Recognition of a helix-turn-helix regulator by an antibody Fv

The starting design was an antibody Fv that sat against a largely helical face of a helix-turn-helix transcriptional regulator from Spirosomataceae. All structures and binding outcomes described here were computed, not measured.

Target sequence: MTQLKLTRREQEVLRLIFKEMTTMQIAEELGIKVSTVETHRRNLFRKAGVRSSIGLVKEALRQGF

Starting design: VH: QVQLQQSGPRLVRPSQTLSLTCAISGDSVSSTDYAWNWIRQSPSRGLEWLGYTHLFGRWINDYAVSVKSRITVNPDTSRNQFTLQLNSVTPEDTALYYCARDGLSGYFDYWGQGTLVTVSS VL: QSALTQPASVSGSPGQSITISCTGTSSDIGDDNNVSWYQQHPDKAPKVLLYYVSKRASGVSSRFSGSKSGNTASLTISGLQAEDQADYHCSSYAGSDLLVFGGGTKLTVL

Co-folded model of the target and the binder:
């Protein structure tokens, strides 16, 4: 697995996912649209090679996040 | 109360390395909620973001394209501070340098007092 | 050149409202870009006024308000006061996730 290279916004979204925030809560926290959060989540899933938030968290922890 | 206290030399010769330190009180350089930034200001270019360091899983750095080849920002967890190193300086690097804490989404809520660095022979 | 365009100067009289613009490309000021505004008095560090376009930082007067339309963010200062005389800077994340500032606006209160 290639080391995750995250944009600044992707780091912020991943951190809030670790805090167990929903997509709606993340959108409110960052002051952006829900659809924009969904785009970042999709990019995170693609970069991590996973299909779910559970998979994302597992892969991120494996990489030391 | 969070405070950022800057230190470092104010005169640097061309081709040398500019080094500045920002000491943090009231917070930790290791906080995963904040990034630790350097910003400079000059009459000709205004405010210019230079780069940051941030602990999230690992130490993450990002730098402005204009200085990317010459800059390093390092945390020092034992002293609760972070540093700027800018190599191979020229008079164009003369500026007022600030350190700043970066909250979520890139707004700077605490700033150091500023250090005017002159690059001259 | 600054990535974000601000007017070099703006002036107003006490009691008036003024607006300072900050314009970028869609990559600089778009749906995902957090726009912040800073006030800077002479010989002082900048102080955050607004973030997320329109949210006021703690302790900032409600005379300061912010908005965004298209690729232009705006800072409005109502009930202009002598102490509002300062430099004002906008910032945003650029399209490459880098942070950029506008060139700054000098506000003069006449």
């Amino acid at each position: 697995m290639t080391q995750l290279k995250l944009t600044r916004r992707e780091q912020e979204v991943l951190r809030l996912i670790f805090k167990e925030m929903t997509t709606m809560q993340i959108a409110e926290e960052l002051g952006i649209k829900v659809s924009t959060v969904e785009t970042h989540r999709r990019n995170l899933f693609r970069k991590a090679g996973v299909r779910s938030s559970i998979g994302l968290v597992k892969e991120a922890l494996r990489q030391g996040f | 109360q969070v405070q950022l206290q800057q230190s470092g030399p104010r005169l640097v010769r061309p081709s040398q390395t500019l080094s500045l330190t920002c000491a943090i009180s009231g917070d930790s350089v290791s906080s995963t909620d904040y990034a630790w930034n350097w910003i400079r200001q000059s009459p000709s270019r205004g405010l210019e973001w230079l780069g940051y360091t941030h602990l999230f899983g690992r130490w993450i750095n990002d730098y402005a394209v204009s200085v990317k080849s010459r800059i390093t920002v390092n945390p020092d967890t034992s002293r609760n501070q972070f540093t700027l190193q800018l190599n191979s300086v020229t008079p164009e690097d003369t500026a007022l340098y600030y350190c700043a804490r970066d909250g979520l989404s890139g707004y700077f809520d605490y700033w150091g007092q500023g250090t005017l660095v002159t690059v001259s022979s | 050149q600054s990535a974000l365009t601000q007017p070099a100067s703006v002036s107003g009289s006490p009691g008036q409202s003024i607006t300072i613009s900050c314009t970028g490309t869609s990559s600089d000021i778009g749906d995902d870009n957090n726009v912040s505004w800073y006030q800077q008095h002479p010989d002082k560090a900048p102080k955050v006024l607004l973030y997320y376009v329109s949210k006021r930082a703690s302790g900032v007067s409600s005379r300061f308000s912010g908005s965004k339309s298209g690729n232009t963010a705006s800072l409005t200062i109502s009930g202009l006061q002598a102490e509002d005389q300062a430099d004002y800077h906008c910032s945003s994340y650029a399209g490459s996730d880098l942070l950029v500032f506008g060139g700054g606006t000098k506000l003069t209160v006449l």

Binder residues are marked HC (heavy chain) or LC (light chain), and unmarked residues belong to the target. Numbering is sequential along each chain and follows no antibody scheme.

In CDR-H2, HC F56 lay against Q11, L14, R15 and F65. In CDR-H3, HC D102 formed a salt bridge with R8, and HC L104 rested on E12 and E29. Further salt bridges joined HC D33 to K19, LC D31 to K33 and LC D32 to R9, while LC Y52 covered L30 and G31.

Step 1. HC A35→Q was combined with LC D32→H. The alanine had grazed R8, and the aspartate had paired with R9 and contacted T36 and H40. Predicted binding was weaker, and the starting design was retained. The variant could not be placed reliably, but removing an acid beside R9 was a plausible cost.

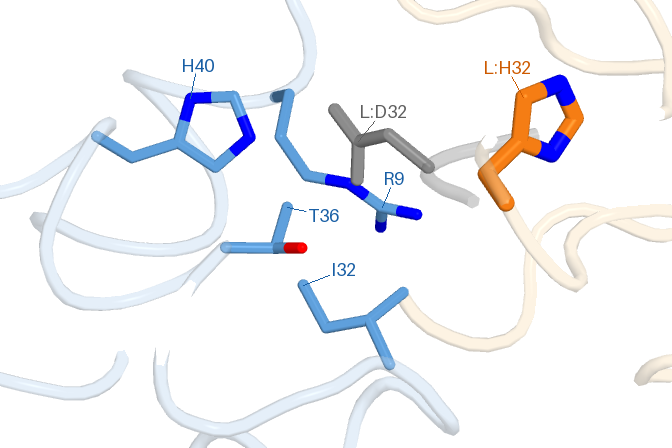
LC D32→H overlaid on the earlier pose, with the old side chain gray, the new one orange and target residues R9, I32, T36 and H40 blue. Dashes in these pictures mark polar contacts in a single prediction; the text follows the consensus of the predictions, so the two can differ.

Step 2. HC S105→Q replaced a serine hydrogen-bonded to R9 and E12, and LC D32→R replaced the acid paired with R9. This variant was a poorer predicted binder and was dropped. Its pose was uncertain, so repulsion between the new arginine and R9 remained conjecture.

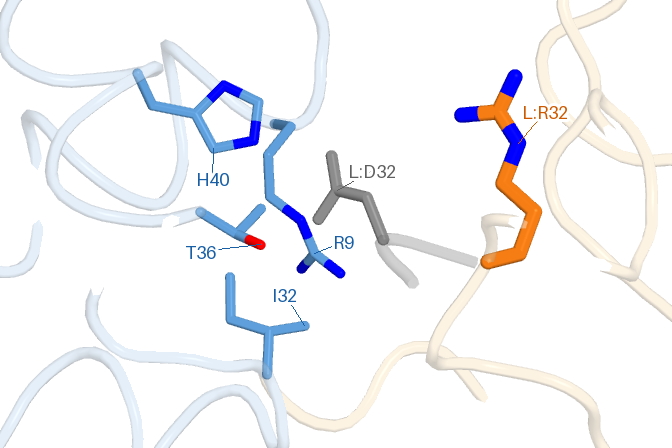
LC D32→R overlaid on the earlier pose near R9, I32, T36 and H40.

Step 3. HC D33→E lengthened the acid paired with K19, while HC L104→I reshaped the side chain on E12 and E29. The pair was predicted to be roughly neutral and was not adopted. Glutamate kept the salt bridge, and isoleucine met E12, R15 and L30, suggesting that similar chemistry could serve at both sites.

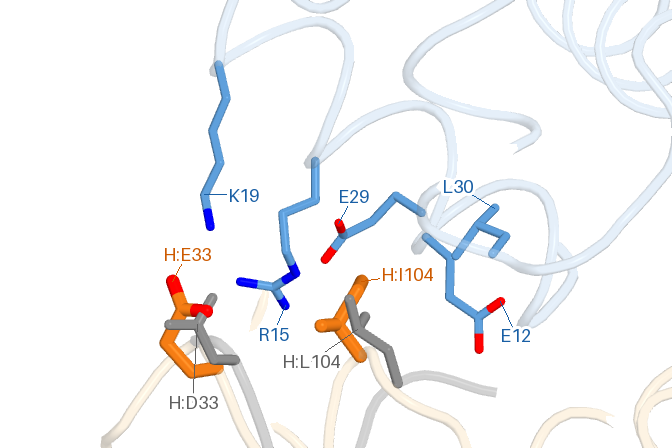
HC L104→I and HC D33→E with E12, R15, K19, E29 and L30.

Step 4. The mutations were HC G106→R and LC N34→V. The glycine had only brushed R8, and the asparagine had made no consistent contact. A large predicted gain made this the best design so far. The arginine lay against R8 and E12, while the valine skimmed R9, G31 and I32. Hydrogen bonds appeared from HC H54 to Q11 and from the HC G103 backbone to R8, although LC D32 lost its salt bridge. Filling the space beside R8 may have outweighed the repulsion between like charges, but neither mutation was tested alone.

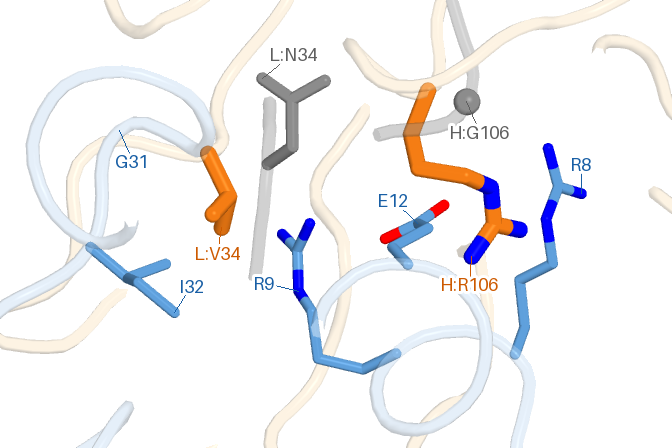
HC G106→R and LC N34→V with R8, R9, E12, G31 and I32.

Step 5. HC D33→Y replaced an acid now paired with R15, and LC Y93→Q replaced a ring resting on R9. Predicted binding was much weaker, and both were discarded. The new tyrosine lay on R15, and the glutamine's backbone hydrogen-bonded to R9. Losing negative charge near R15 may have contributed, as may the contacts lost between CDR-H2 and both Q11 and F65.

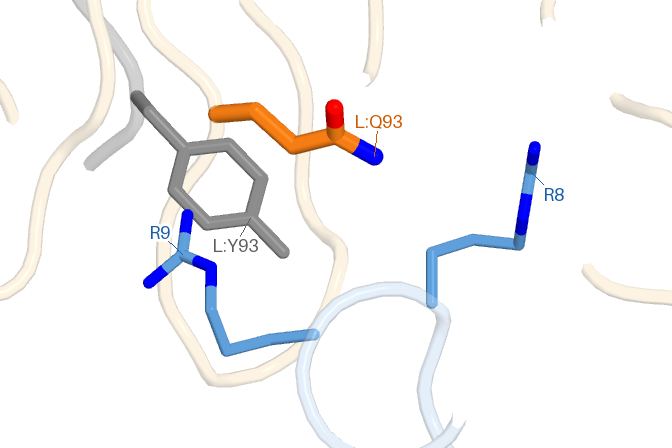
LC Y93→Q beside R8 and R9.

Step 6. HC R58→S accompanied HC G103→E. The arginine had lain across Q3 and F65 with hydrogen bonds to L4 and Q63, and the glycine backbone had bonded to R8. A large predicted loss ruled the pair out. Serine scarcely reached Q3, and glutamate only grazed R15. Lost bulk near Q3 and the missing bond to R8 were both plausible causes.

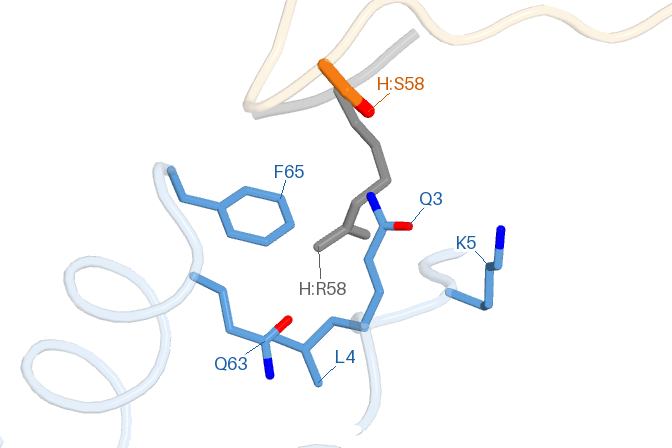
HC R58→S among Q3, L4, K5, Q63 and F65.

Step 7. LC D32→N altered the residue contacting I32, K33 and T36, and LC Y93→E altered the one on R9. The variant was predicted to bind far worse and was set aside. Glutamate formed a salt bridge with R9, but asparagine made only faint contact with G31 and I32. The new ion pair apparently could not offset the lost hydrogen bonds to K33 and T36.

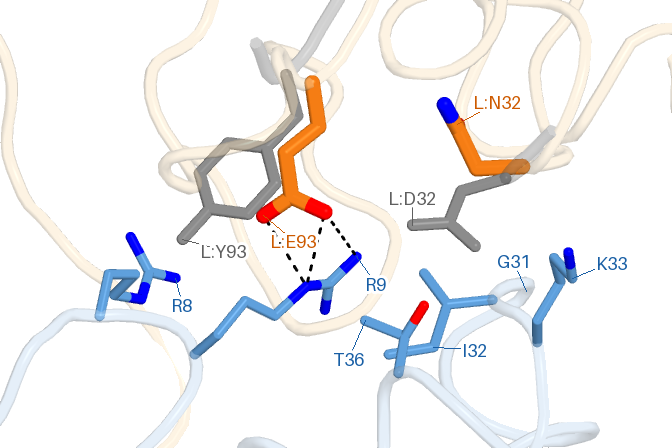
LC D32→N and LC Y93→E with R9, G31, I32, K33 and T36.

Step 8. HC I60→D changed a side chain touching Q11, and HC G103→S changed the residue whose backbone bonded to R8. Together they were predicted to be deleterious, and neither was kept. Aspartate hydrogen-bonded to Q11, but serine hardly met R8, and HC D33 lost its salt bridge to R15. The loop may have needed glycine's conformational freedom to present its backbone to R8.

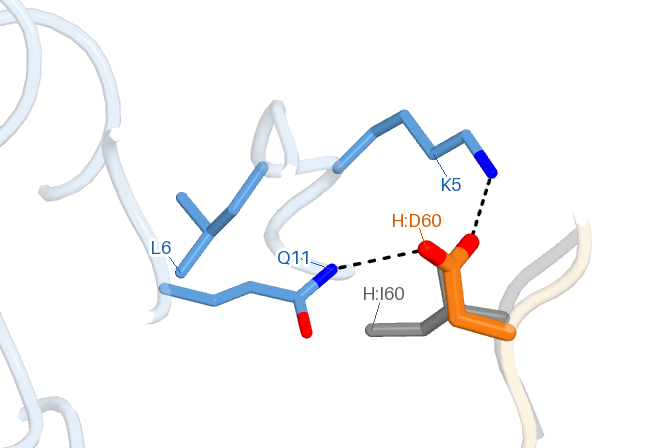
HC I60→D near K5, L6 and Q11.

Step 9. HC D33→E was paired with HC I60→S. The aspartate had formed a salt bridge with R15, and the isoleucine had touched Q11. The result was a better predicted binder and became the best design so far. Glutamate rested against R15, serine hydrogen-bonded to Q11, and HC F56 now also reached F18. A small, uncharged hydroxyl may have suited the Q11 amide, though the credit could not be divided between the mutations.

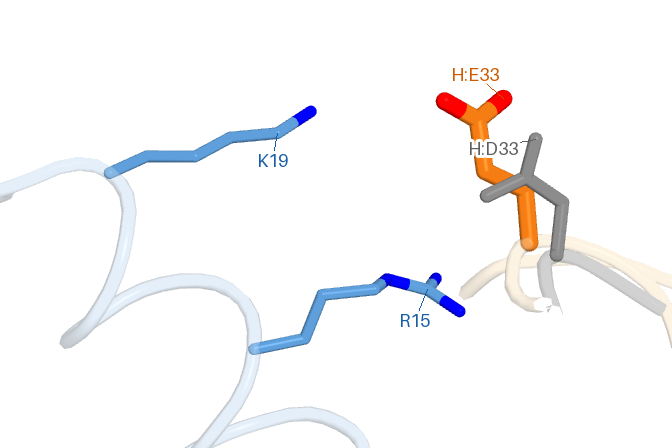
HC D33→E beside R15 and K19.

Step 10. HC H54→Y replaced a hydrogen-bond partner of Q11, and LC Y93→E replaced the ring on R9. Predicted binding was weaker, so the step 9 design stood. The new tyrosine leaned on R8 and Q11 without that hydrogen bond, which may explain part of the loss. Glutamate again paired with R9 without rescuing the variant.

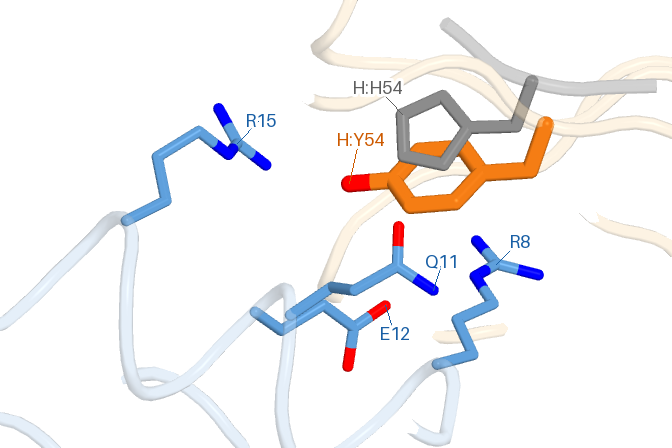
HC H54→Y with R8, Q11, E12 and R15.

Step 11. HC R58→L came with LC G95→N. The arginine had contacted Q3, F65 and the L4 backbone, while the glycine had brushed H40. Predicted binding was essentially unchanged, and the pair was not carried forward. Leucine kept only the Q3 contact, and asparagine settled against H40 with a hydrogen bond. Either the changes cancelled or neither mattered much.

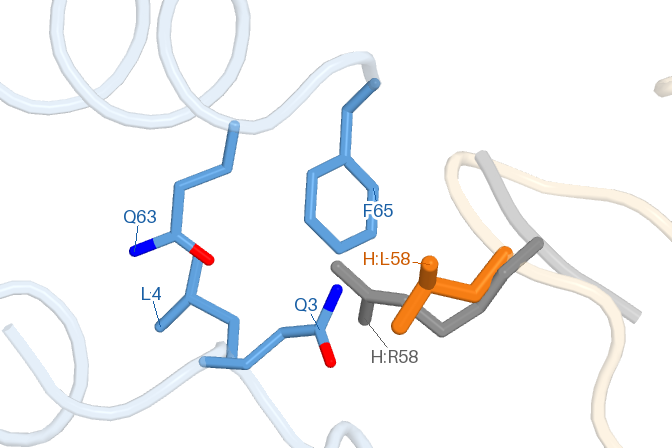
HC R58→L near Q3, L4, Q63 and F65.

Step 12. HC Y52→H altered a ring on R8, and HC F56→N replaced the ring nestled among Q11, L14, R15, F18 and F65. This was a far poorer predicted binder and was rejected. The pose shifted, histidine scarcely touched R8, and asparagine held only Q11 and F65. Its hydrogen bond to Q11 was probably a poor substitute for burying a broad nonpolar surface.

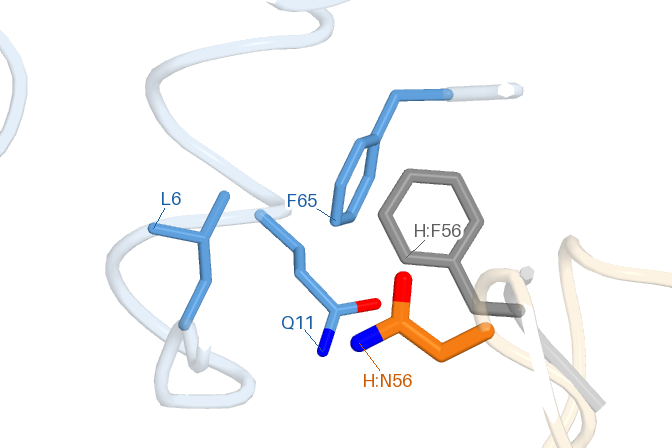
HC F56→N near L6, Q11 and F65, with the old binder overlaid on the new pose.

Step 13. HC F56→S changed the same phenylalanine, and HC G57→R changed its neighbour, which had skimmed G64 and F65. The pair was predicted to be strongly deleterious and was dropped. No dependable pose emerged, so contacts could not explain the result. Removing the ring and crowding the loop were both possible causes.

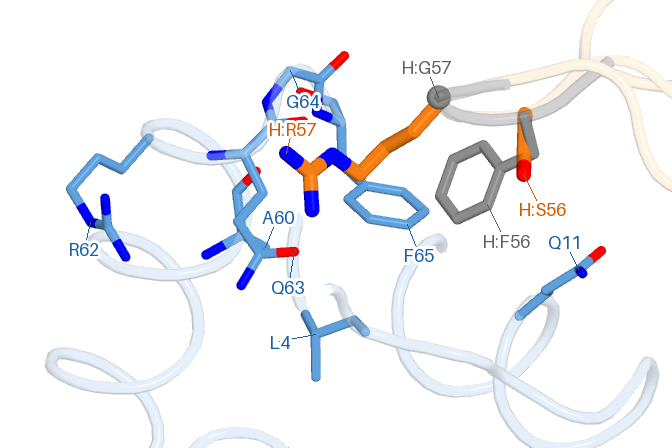
HC G57→R and HC F56→S overlaid on the earlier pose near Q11, Q63, G64 and F65.

Step 14. HC F56→T, at the patch around L14 and F18, was joined by LC Y52→S, where tyrosine had covered E29, L30 and G31 and bonded to the E29 backbone. The predicted loss was large, and the best design so far was unchanged. Threonine reached only Q11 and F65, and serine hardly touched the tyrosine's former partners. Both seemed too small to replace aromatic rings.

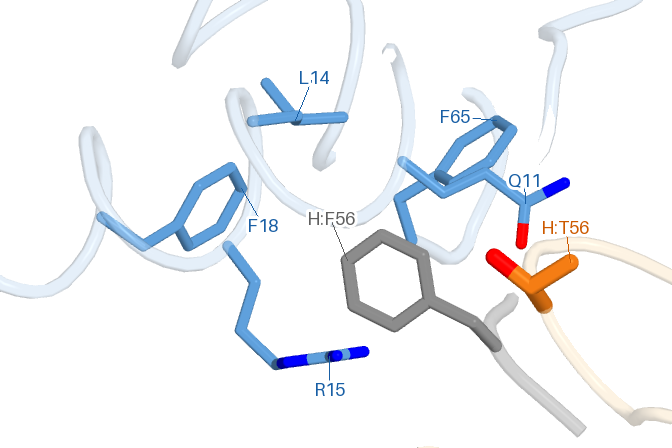
HC F56→T among Q11, L14, R15, F18 and F65.

Step 15. HC R58→H replaced the arginine contacting Q3, L4 and F65, and LC Y93→L replaced the tyrosine on R9. Predicted binding was stronger, and both were carried forward. Histidine stayed against Q3 and F65 without bonding to L4. Leucine only grazed R9, against which LC D97 now settled. Shedding positive charge near a basic surface may have helped, but the contacts offered no clear explanation.

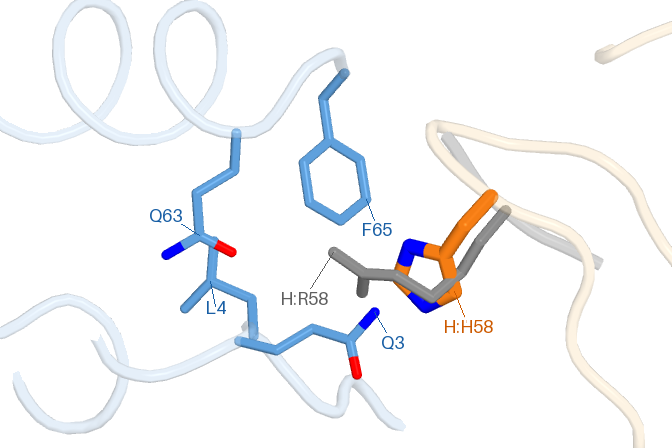
HC R58→H near Q3, L4, Q63 and F65.

Step 16. HC E33→R reversed a charge in light contact with R15 and K19, and HC R106→K exchanged the arginine lying on R8. The variant was predicted to bind much worse and was discarded. Its placement was unreliable. Repulsion from R15 and K19 was a reasonable suspect, as was lysine's lack of a flat guanidinium group.

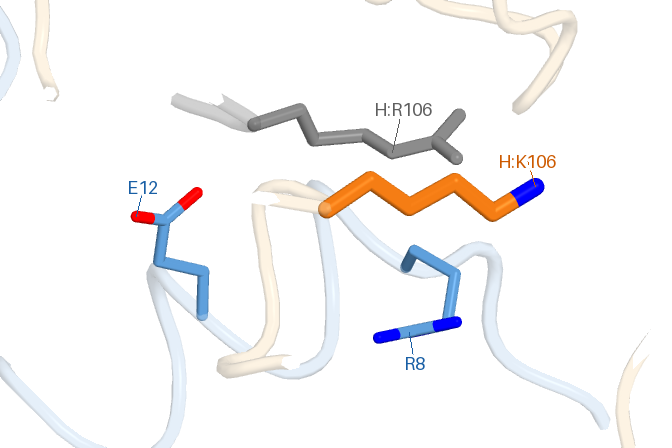
HC R106→K beside R8 and E12.

Step 17. HC R106→G and LC L93→Y restored two starting residues, replacing an arginine on R8 and a leucine grazing R9. A large predicted loss left the step 15 design in place. Tyrosine met R8, but glycine made no lasting contact, and the HC G103 bond to R8 disappeared. Because earlier leading designs had tolerated LC Y93, removal of the arginine was the likelier main cause, consistent with step 4.

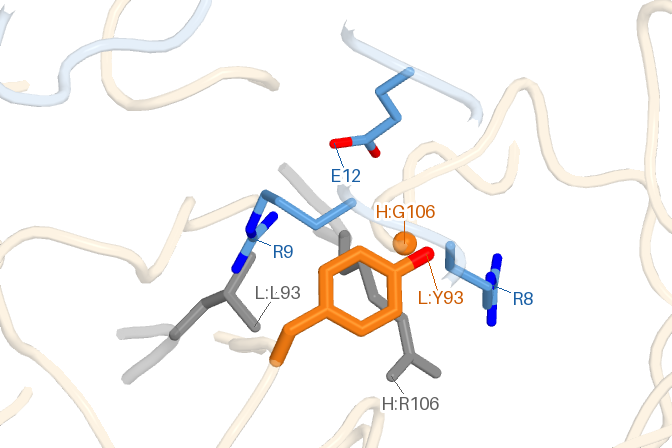
LC L93→Y and HC R106→G with R8, R9 and E12.

Step 18. HC A35→I enlarged a residue that brushed R8, and HC D102→F replaced the acid paired with R8. Predicted binding was far weaker, and neither was kept. No trustworthy pose was obtained, but trading a counter-charge for nonpolar bulk probably left R8 poorly accommodated.

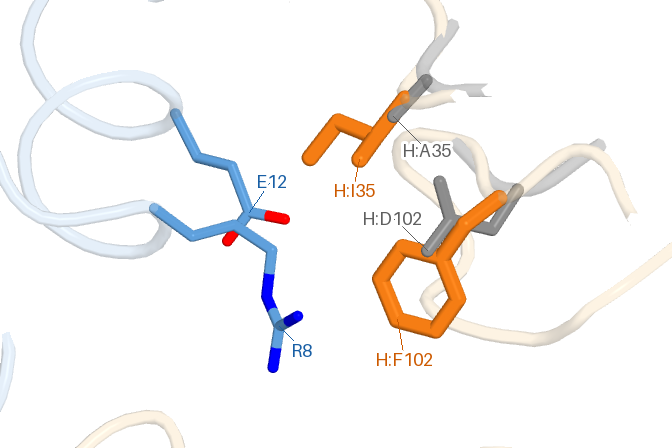
HC D102→F and HC A35→I near R8 and E12.

The best design overall came from step 15 and was a far better predicted binder than the start, with a confidently modelled interface. It carried HC D33→E, HC R58→H, HC I60→S, HC G106→R, LC N34→V and LC Y93→L.

Final design: VH: QVQLQQSGPRLVRPSQTLSLTCAISGDSVSSTEYAWNWIRQSPSRGLEWLGYTHLFGHWSNDYAVSVKSRITVNPDTSRNQFTLQLNSVTPEDTALYYCARDGLSRYFDYWGQGTLVTVSS VL: QSALTQPASVSGSPGQSITISCTGTSSDIGDDNVVSWYQQHPDKAPKVLLYYVSKRASGVSSRFSGSKSGNTASLTISGLQAEDQADYHCSSLAGSDLLVFGGGTKLTVL

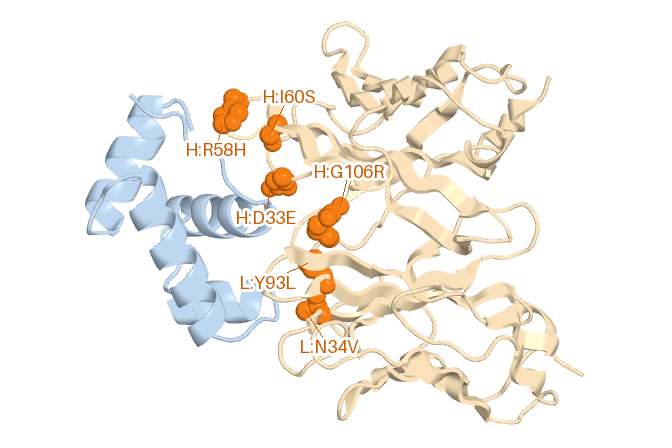
The final complex, with the target pale blue, the binder pale orange and side chains that differ from the start as orange spheres.

Since mutations came in pairs, the target's preferences at single positions were inferences. The predictions favored surrounding R8 with an acid at HC 102, a glycine backbone at HC 103 and an arginine at HC 106. They also favored an aromatic ring at HC 56 against L14, F18 and F65, supported by hydrogen bonds to Q11 from HC H54 and HC S60, and by a side chain larger than serine at HC 58. On the light chain, they favored aspartate at LC 32 beside K33 and T36, and tyrosine at LC 52 over E29 and L30.

The predictions went against variants that shrank those aromatic residues, replaced HC G103, or removed the acids at HC 33, HC 102 or LC 32. A new salt bridge or hydrogen bond was no assurance of a predicted gain when established contacts were lost alongside it.